Computed edits to a helical minibinder against an HTH cro/C1-type domain-containing protein

The target is an HTH cro/C1-type domain-containing protein from Eubacteriales; domains of this family typically bind DNA. The binder is a minibinder of 71 residues. Every structure, contact and binding effect described here is a computer prediction, and none has been measured in the laboratory.

Target sequence: MERFGVKLRQLREDKGLTQQEFASLLDMNRATISHYESNLSYPCADVLVKMANFFHVSVDQLLGRSGISVDVFDGLTEEQIQSVQEIMRQYRDMNHRLSQYEHSHCES

Starting design: GDKEIIEELKEMLIEAQRLLKRAMKHFGELLKTNSDPTVAKIIRILMKIIFRPHENFVRRILKLIEELEEQ

This is the structural model for those sequences.
């Protein structure tokens, strides 16, 4: 996963954090972060989720597996990304509610 | 009853319109303050992801309301 180490470093640097500061925030040591960014080791699933939550990205975005997710949010601030994601969640919730009424109506 | 369902659907329509207005304001300001072609491309893609579901949502609500009112 060559893209993971580069993506992790980019996300960390975009927040203005040193490796030491980032490691402290995740309750890890700096050497572990350095190894992740250099692709010398790969985090376990629970650590990937912590990182994704910290940066407000999906695990797929963190792994660099979704080009559209990375490209879509490029150039946006964290606040702007959160705002877009909240809007998308609200549409998803409303569509779910509407589908329940459509299904119920069809059965009567 | 059907009248309660219709009122809830109308409330959902109003909520969707408010959400679209917030999205339009947000993306509109990003377009005005940013000349970077990459960001503009991102914003246009996001508007497509938001606008298309919104139009479908509105169409479905109005169709269901019309069907319930014709009963």
């Amino acid at each position: 996963m060559e893209r993971f180490g580069v993506k992790l470093r980019q996300l960390r640097e975009d927040k203005g954090l040193t490796q030491q500061e980032f490691a402290s925030l995740l309750d890890m040591n700096r050497a572990t972060i350095s190894h992740y960014e250099s692709n010398l080791s790969y985090p376990c699933a629970d650590v990937l989720v912590k990182m994704a939550n910290f940066f407000h990205v999906s695990v797929d975005q963190l792994l660099g597996r979704s080009g559209i997710s990375v490209d879509v949010f490029d150039g946006l601030t964290e606040e702007q990304i959160q705002s877009v994601q909240e809007i998308m969640r609200q549409y998803r919730d409303m569509n779910h509610r509407l589908s329940q009424y459509e299904h119920s109506h069809c059965e009567s | 009853g059907d009248k309660e369902i219709i009122e809830e659907l109308k409330e959902m329509l109003i909520e969707a319109q408010r959400l679209l207005k917030r999205a339009m304001k947000h993306f509109g300001e990003l377009l005005k303050t940013n000349s970077d072609p990459t960001v503009a491309k991102i914003i246009r893609i996001l508007m497509k992801i938001i606008f298309r579901p919104h139009e479908n949502f509105v169409r479905r609500i109005l169709k269901l309301i019309e069907e319930l009112e014709e009963q």

The starting design lays two helices against the later part of the target chain, from I68 to H105. Helix 1 of the binder places L19, A23 and F27 over the target's I87, Q90, Y91 and V84, while E8 and E15 form salt bridges with the target's R97. Helix 2 sets I42 and L46 against V72, F73, L76 and V84, I50 against I87, M88 and Y91, and F57 against M94, N95 and L98. Near its end, R60 pairs with the target's E102, and L64 and L68 reach Y101 and H105. The modelled interface is thus a greasy stripe with charged and polar contacts toward one end. This design is the first reference, and each variant below is compared with the reference of its moment.

The first variant carries M12I. In the reference, M12 on helix 1 lies against the target's R97 and L98. The variant is predicted to bind more weakly, and the reference stays. The model does not place the variant reliably, so its contacts cannot be read. Both side chains are apolar, so polarity does not explain the result; the shorter, branched isoleucine may simply fill this spot less well.

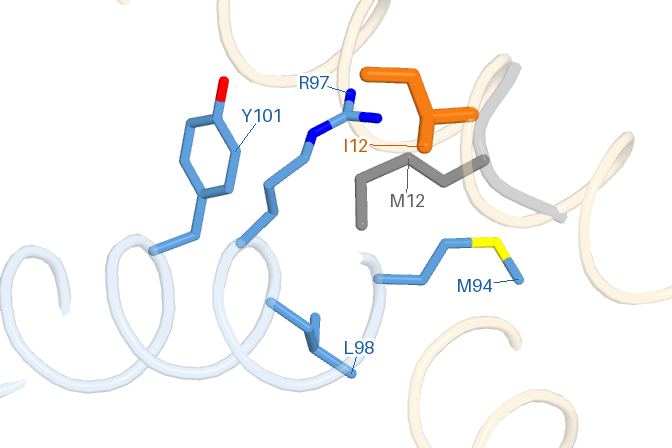
M12I, with the old side chain in gray, the new one in orange and target residues M94, R97, L98 and Y101 in blue; the variant is laid onto the earlier design's pose. Dashes in these pictures mark polar contacts in a single prediction; a bond that most other predictions lack is treated as absent in the text.

The next variant is R60E. R60 on helix 2 hydrogen-bonds to the target's N95 and S99, rests on L98 and forms a salt bridge with E102. The edit is predicted to be deleterious and is not kept. No trustworthy pose emerges, but the chemistry suggests a cause: glutamate would put a negative charge where the target already has one, at E102.

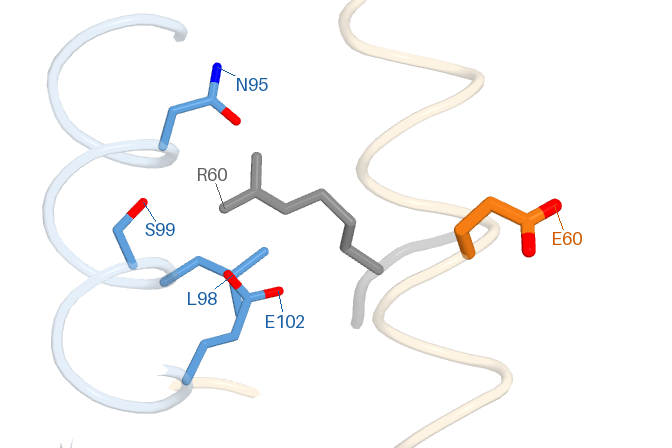
R60E beside target residues N95, L98, S99 and E102, with the variant laid onto the earlier design's pose.

L19S changes a helix 1 leucine that sits against the target's I87, Q90 and Y91. This variant underperforms the reference in silico, and L19 remains. The new contacts are not confidently modelled. Serine is small and polar, so it probably gives up much of the apolar contact that leucine offers here.

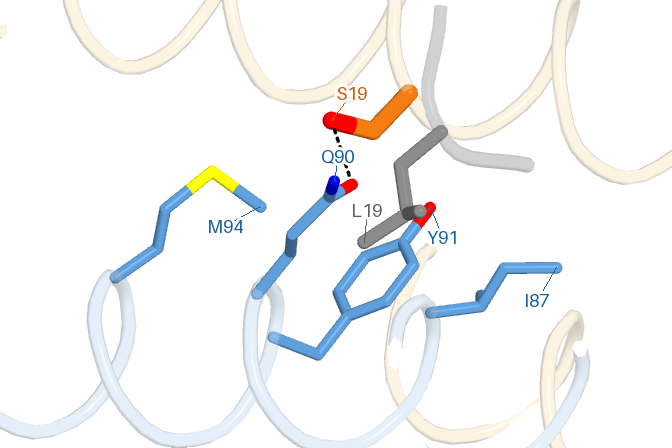
L19S beside target residues I87, Q90, Y91 and M94.

I50V trims a helix 2 side chain that touches the target's I87, M88 and Y91. The variant is predicted to bind more weakly than the reference, which is unchanged. Its pose is too uncertain to show what V50 touches. Valine is equally apolar but slightly smaller, so a loss of contact area is possible, though not demonstrated.

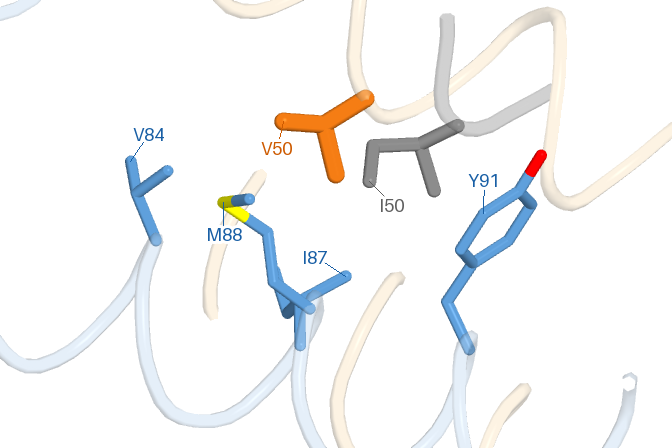
I50V beside target residues V84, I87, M88 and Y91.

F57L replaces a helix 2 phenylalanine that covers the target's M94, N95 and L98. On its own, the edit is predicted to be neutral, and the reference keeps F57. The model is again unsure of the pose. Leucine preserves the apolar character of the position, which may be why little changes.

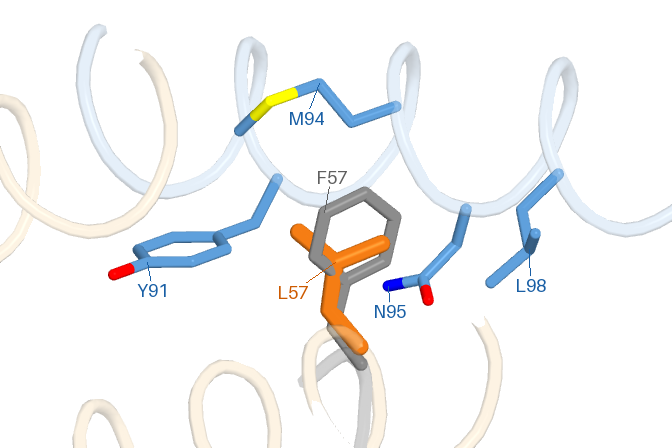
F57L beside target residues Y91, M94, N95 and L98, with the variant laid onto the earlier design's pose.

The next variant joins three edits, H26M + F57L + L64F. In the reference, H26 on helix 1 only grazes the target's Q80 and S83, F57 has the contacts just described, and L64 on helix 2 touches Y101 and H105. The combination outperforms the reference in silico, and all three edits are carried forward. M26 now rests on S83, V84 and I87, L57 on Y91, M94 and N95, and F64 on Y101, E102 and H105. M12 also gains M94 and Y101, while V39 loses G75. Added apolar and aromatic surface may help, but the gain belongs to the set and cannot be divided among its members.

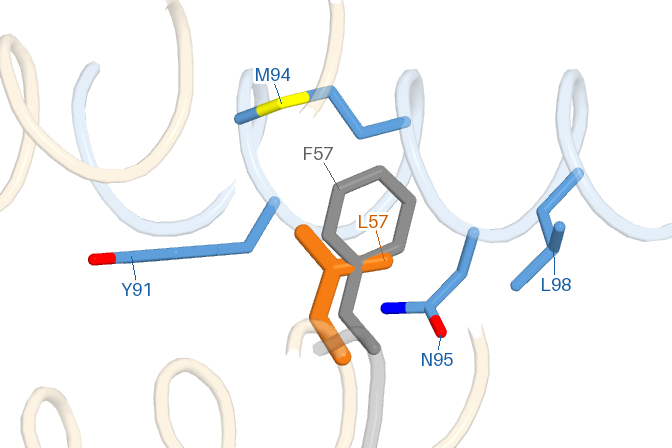
F57L beside target residues Y91, M94, N95 and L98.

I42N follows. In the new reference, I42 on helix 2 makes only slight contact with the target's V72 and D74. The variant is predicted to bind more tightly, and N42 joins the reference. Its side chain hydrogen-bonds to the backbone of the target's D71 and lies against V72, while the neighbouring binder residue I43 picks up L76. A polar side chain probably suits this spot because it can satisfy backbone that isoleucine cannot.

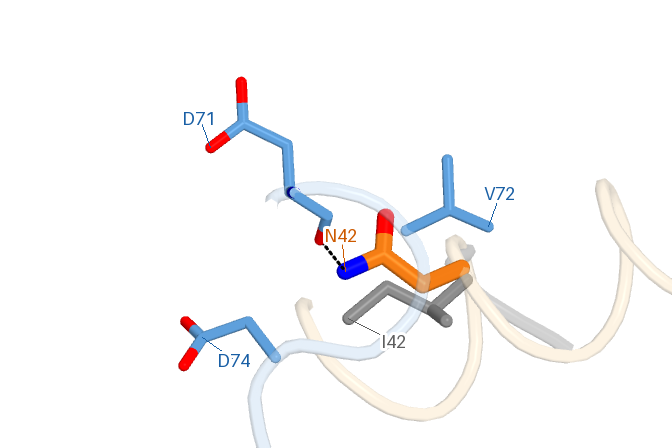
I42N beside target residues D71, V72 and D74, with the old binder laid onto the new pose.

L30F enlarges a helix 1 side chain that rests on the target's Q80. The edit is predicted to be beneficial and is carried forward. F30 still rests on Q80, and the nearby binder residue F27 now meets V84. The larger aromatic ring may cover more of this edge, although its own listed contact is the same as before.

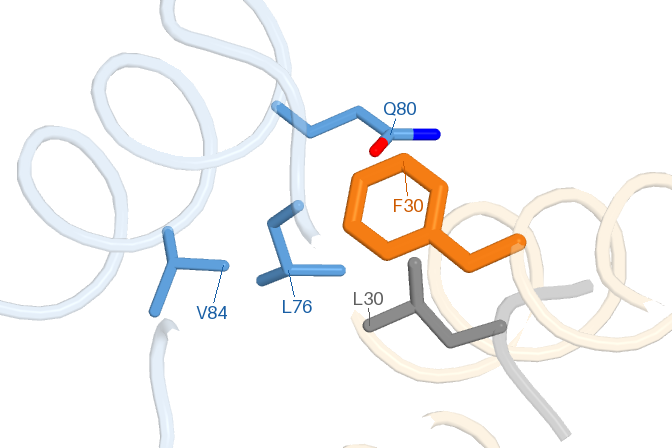
L30F beside target residues L76, Q80 and V84.

I50V is then tried again, now on a reference with five edits in place. I50 still touches the target's I87, M88 and Y91. This time the variant is predicted to be neutral, and I50 stays. V50 keeps only Y91, while N42 adds a hydrogen bond to the backbone of D74. The cost of the smaller side chain seems to depend on its surroundings, but the contacts do not show why.

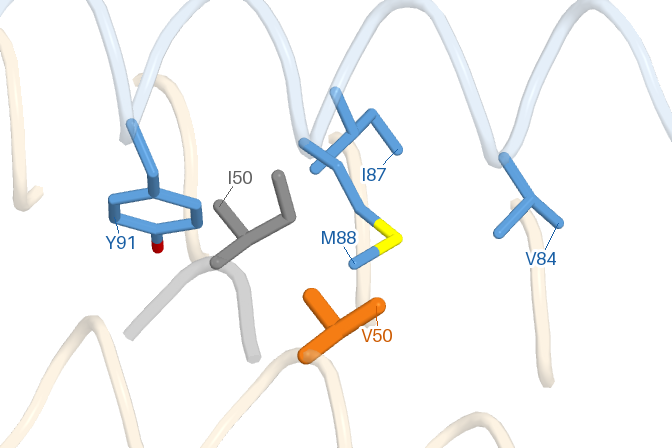
I50V beside target residues V84, I87, M88 and Y91.

D2N removes a negative charge near the start of helix 1, where D2 makes slight contact with the target's H105. The variant performs on a par with the reference, which is retained. N2 grazes H105 just as D2 did. With so little contact at stake, the charge appears to matter little here.

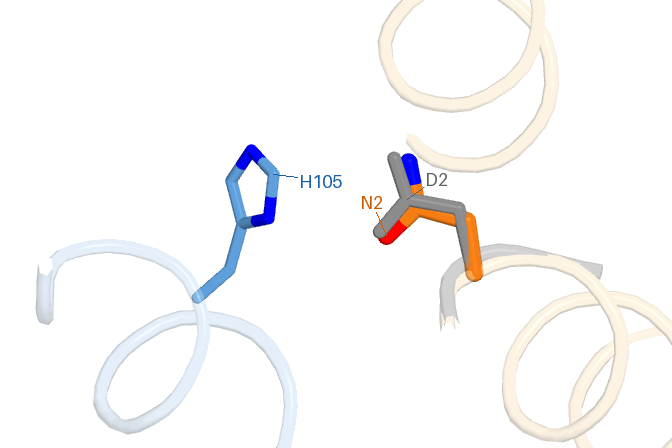
D2N beside target residue H105.

L57E returns to helix 2, where L57 lies against the target's Y91, M94 and N95. The edit is predicted to be strongly deleterious, by a wide margin, and L57 is kept. The model loses confidence in the complex. A charged side chain is likely to be costly among such largely apolar neighbours.

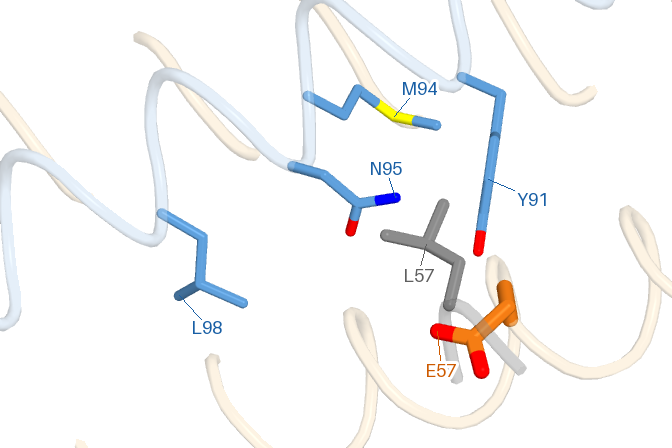
L57E beside target residues Y91, M94, N95 and L98.

M26S alters the helix 1 methionine that touches the target's S83, V84 and I87. The variant is predicted to bind more weakly, so M26 remains. S26 retains only a slight contact with S83. The small, polar serine probably cannot replace the lost apolar contact with V84 and I87.

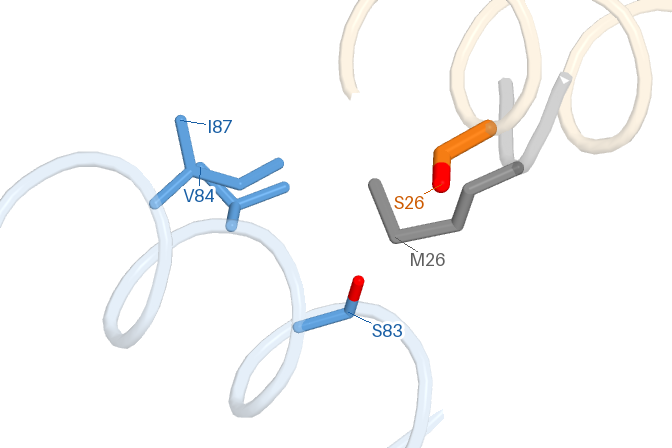
M26S beside target residues S83, V84 and I87.

M26F tests an aromatic side chain at the same place, against the same three target residues. It too underperforms the reference in silico, and M26 is retained. F26 shifts to Q80 and S83 and no longer meets V84 or I87. Elsewhere, N42 gains the backbone of D74 and I49 gains I68, yet the prediction is still worse. Apolar character alone does not seem to be enough; size or shape may matter as well.

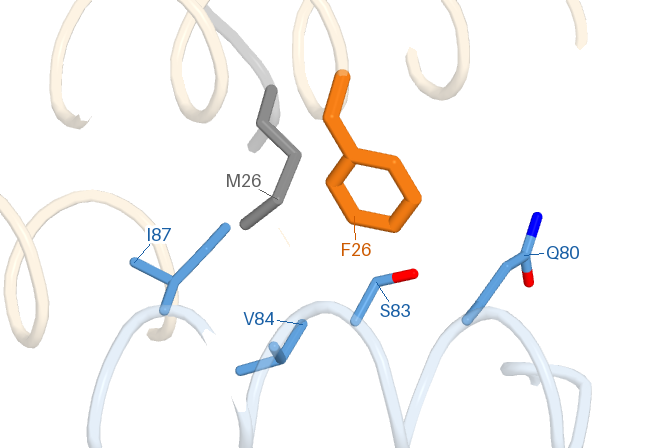
M26F beside target residues Q80, S83, V84 and I87.

The next variant combines D2N + H54D + E70A. D2 grazes the target's H105, H54 on helix 2 hydrogen-bonds to Y91 and lies against it, and E70, near the end of the chain, has no steady contact with the target. Together the edits are predicted to be deleterious, and none is adopted. D54 loses its hold on Y91, N2 still grazes H105, and A70 touches nothing steadily. I50 loses I87 and Y91, and M12 loses M94; in return, L9 reaches Y101, I49 reaches I68, and the backbone of E55 hydrogen-bonds to Y91. D2N alone was neutral, so the loss of the H54 contacts is a plausible cause, but H54D was not tested separately from E70A.

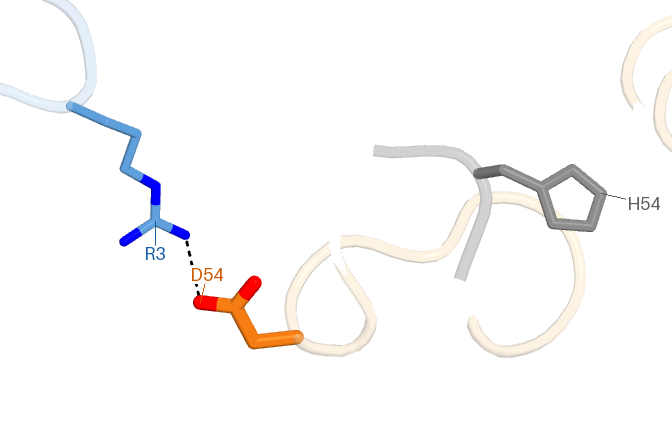
H54D beside target residue R3, with the old binder laid onto the new pose.

E15Q neutralises a helix 1 side chain that forms a salt bridge with the target's R97 and rests on M94. The variant is predicted to be neutral, and E15 stays. Q15 hydrogen-bonds to R97 instead. That polar link may make up for the lost charge pairing.

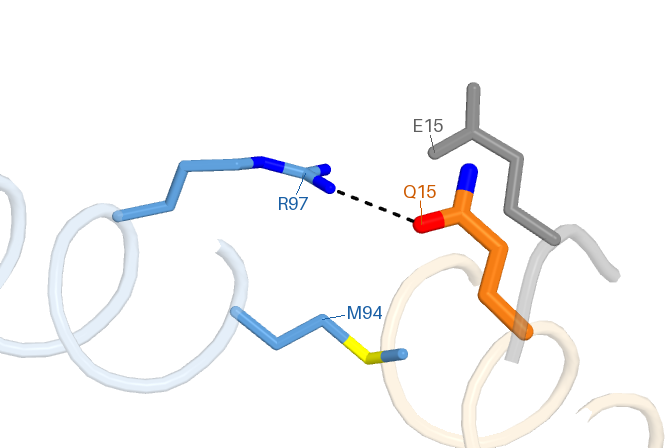
E15Q beside target residues M94 and R97.

P53I changes a helix 2 proline that has no steady contact with the target. The variant outperforms the reference in silico, and I53 is carried forward. I53 now lies against Y91, and N42 also hydrogen-bonds to the backbone of D74, while I50 gives up Y91. The new apolar contact is a likely contributor.

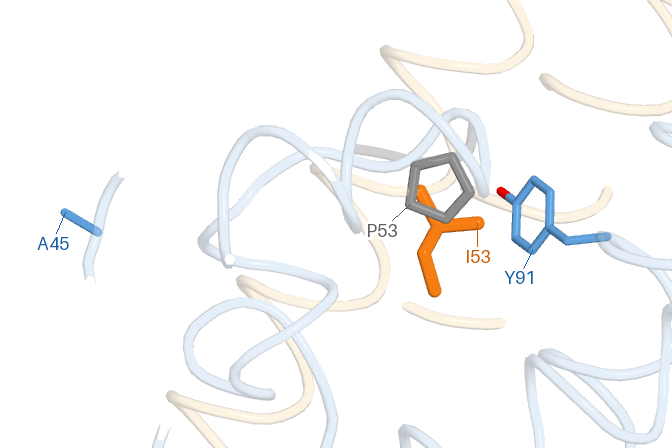
P53I beside target residues A45 and Y91.

That variant is the best design overall. It differs from the start by H26M + L30F + I42N + P53I + F57L + L64F, and is predicted to bind far more tightly than the starting design.

Best design: GDKEIIEELKEMLIEAQRLLKRAMKMFGEFLKTNSDPTVAKNIRILMKIIFRIHENLVRRILKFIEELEEQ

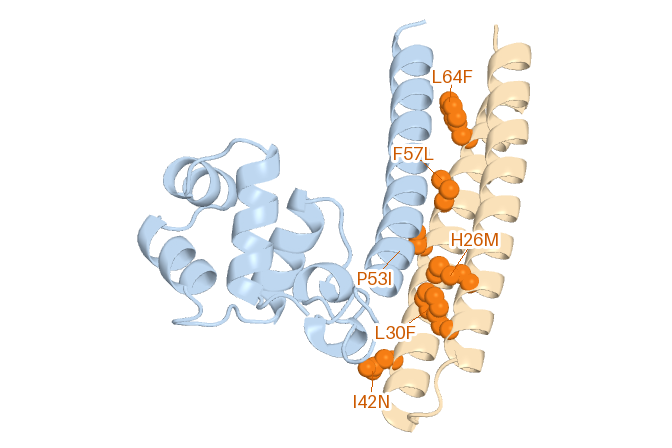
The whole final complex, with the target in pale blue, the binder in pale orange and the side chains that differ from the start as orange spheres.

Taken together, the predictions favor a binder that keeps an apolar core along the target's V84, I87, Y91 and M94. Leucine suits position 19, where serine is disfavored. Position 57 accepts phenylalanine or leucine but not glutamate. Position 26 favors methionine over both serine and phenylalanine, though its advantage over the original histidine was never isolated. At position 12, methionine is preferred to isoleucine. Position 50 wants an apolar side chain, and whether valine can stand in for isoleucine depends on the rest of the design. Isoleucine at 53 and phenylalanine at 30 are each favored over what they replaced; phenylalanine at 64 arrived only as part of a successful group.

Around this core, polar groups help where they have a partner. Asparagine at 42 suits the exposed backbone of D71 and D74, and arginine at 60 suits E102, N95 and S99. Position 15 needs a polar partner for R97, but glutamate and glutamine are predicted to serve equally well. Position 2 tolerates aspartate or asparagine. Histidine at 54 is worth keeping for its contact with Y91, though the evidence there is confounded. What to avoid is a negative charge facing E102 or set into the apolar stripe, and small polar side chains where the target offers V84, I87 or Y91.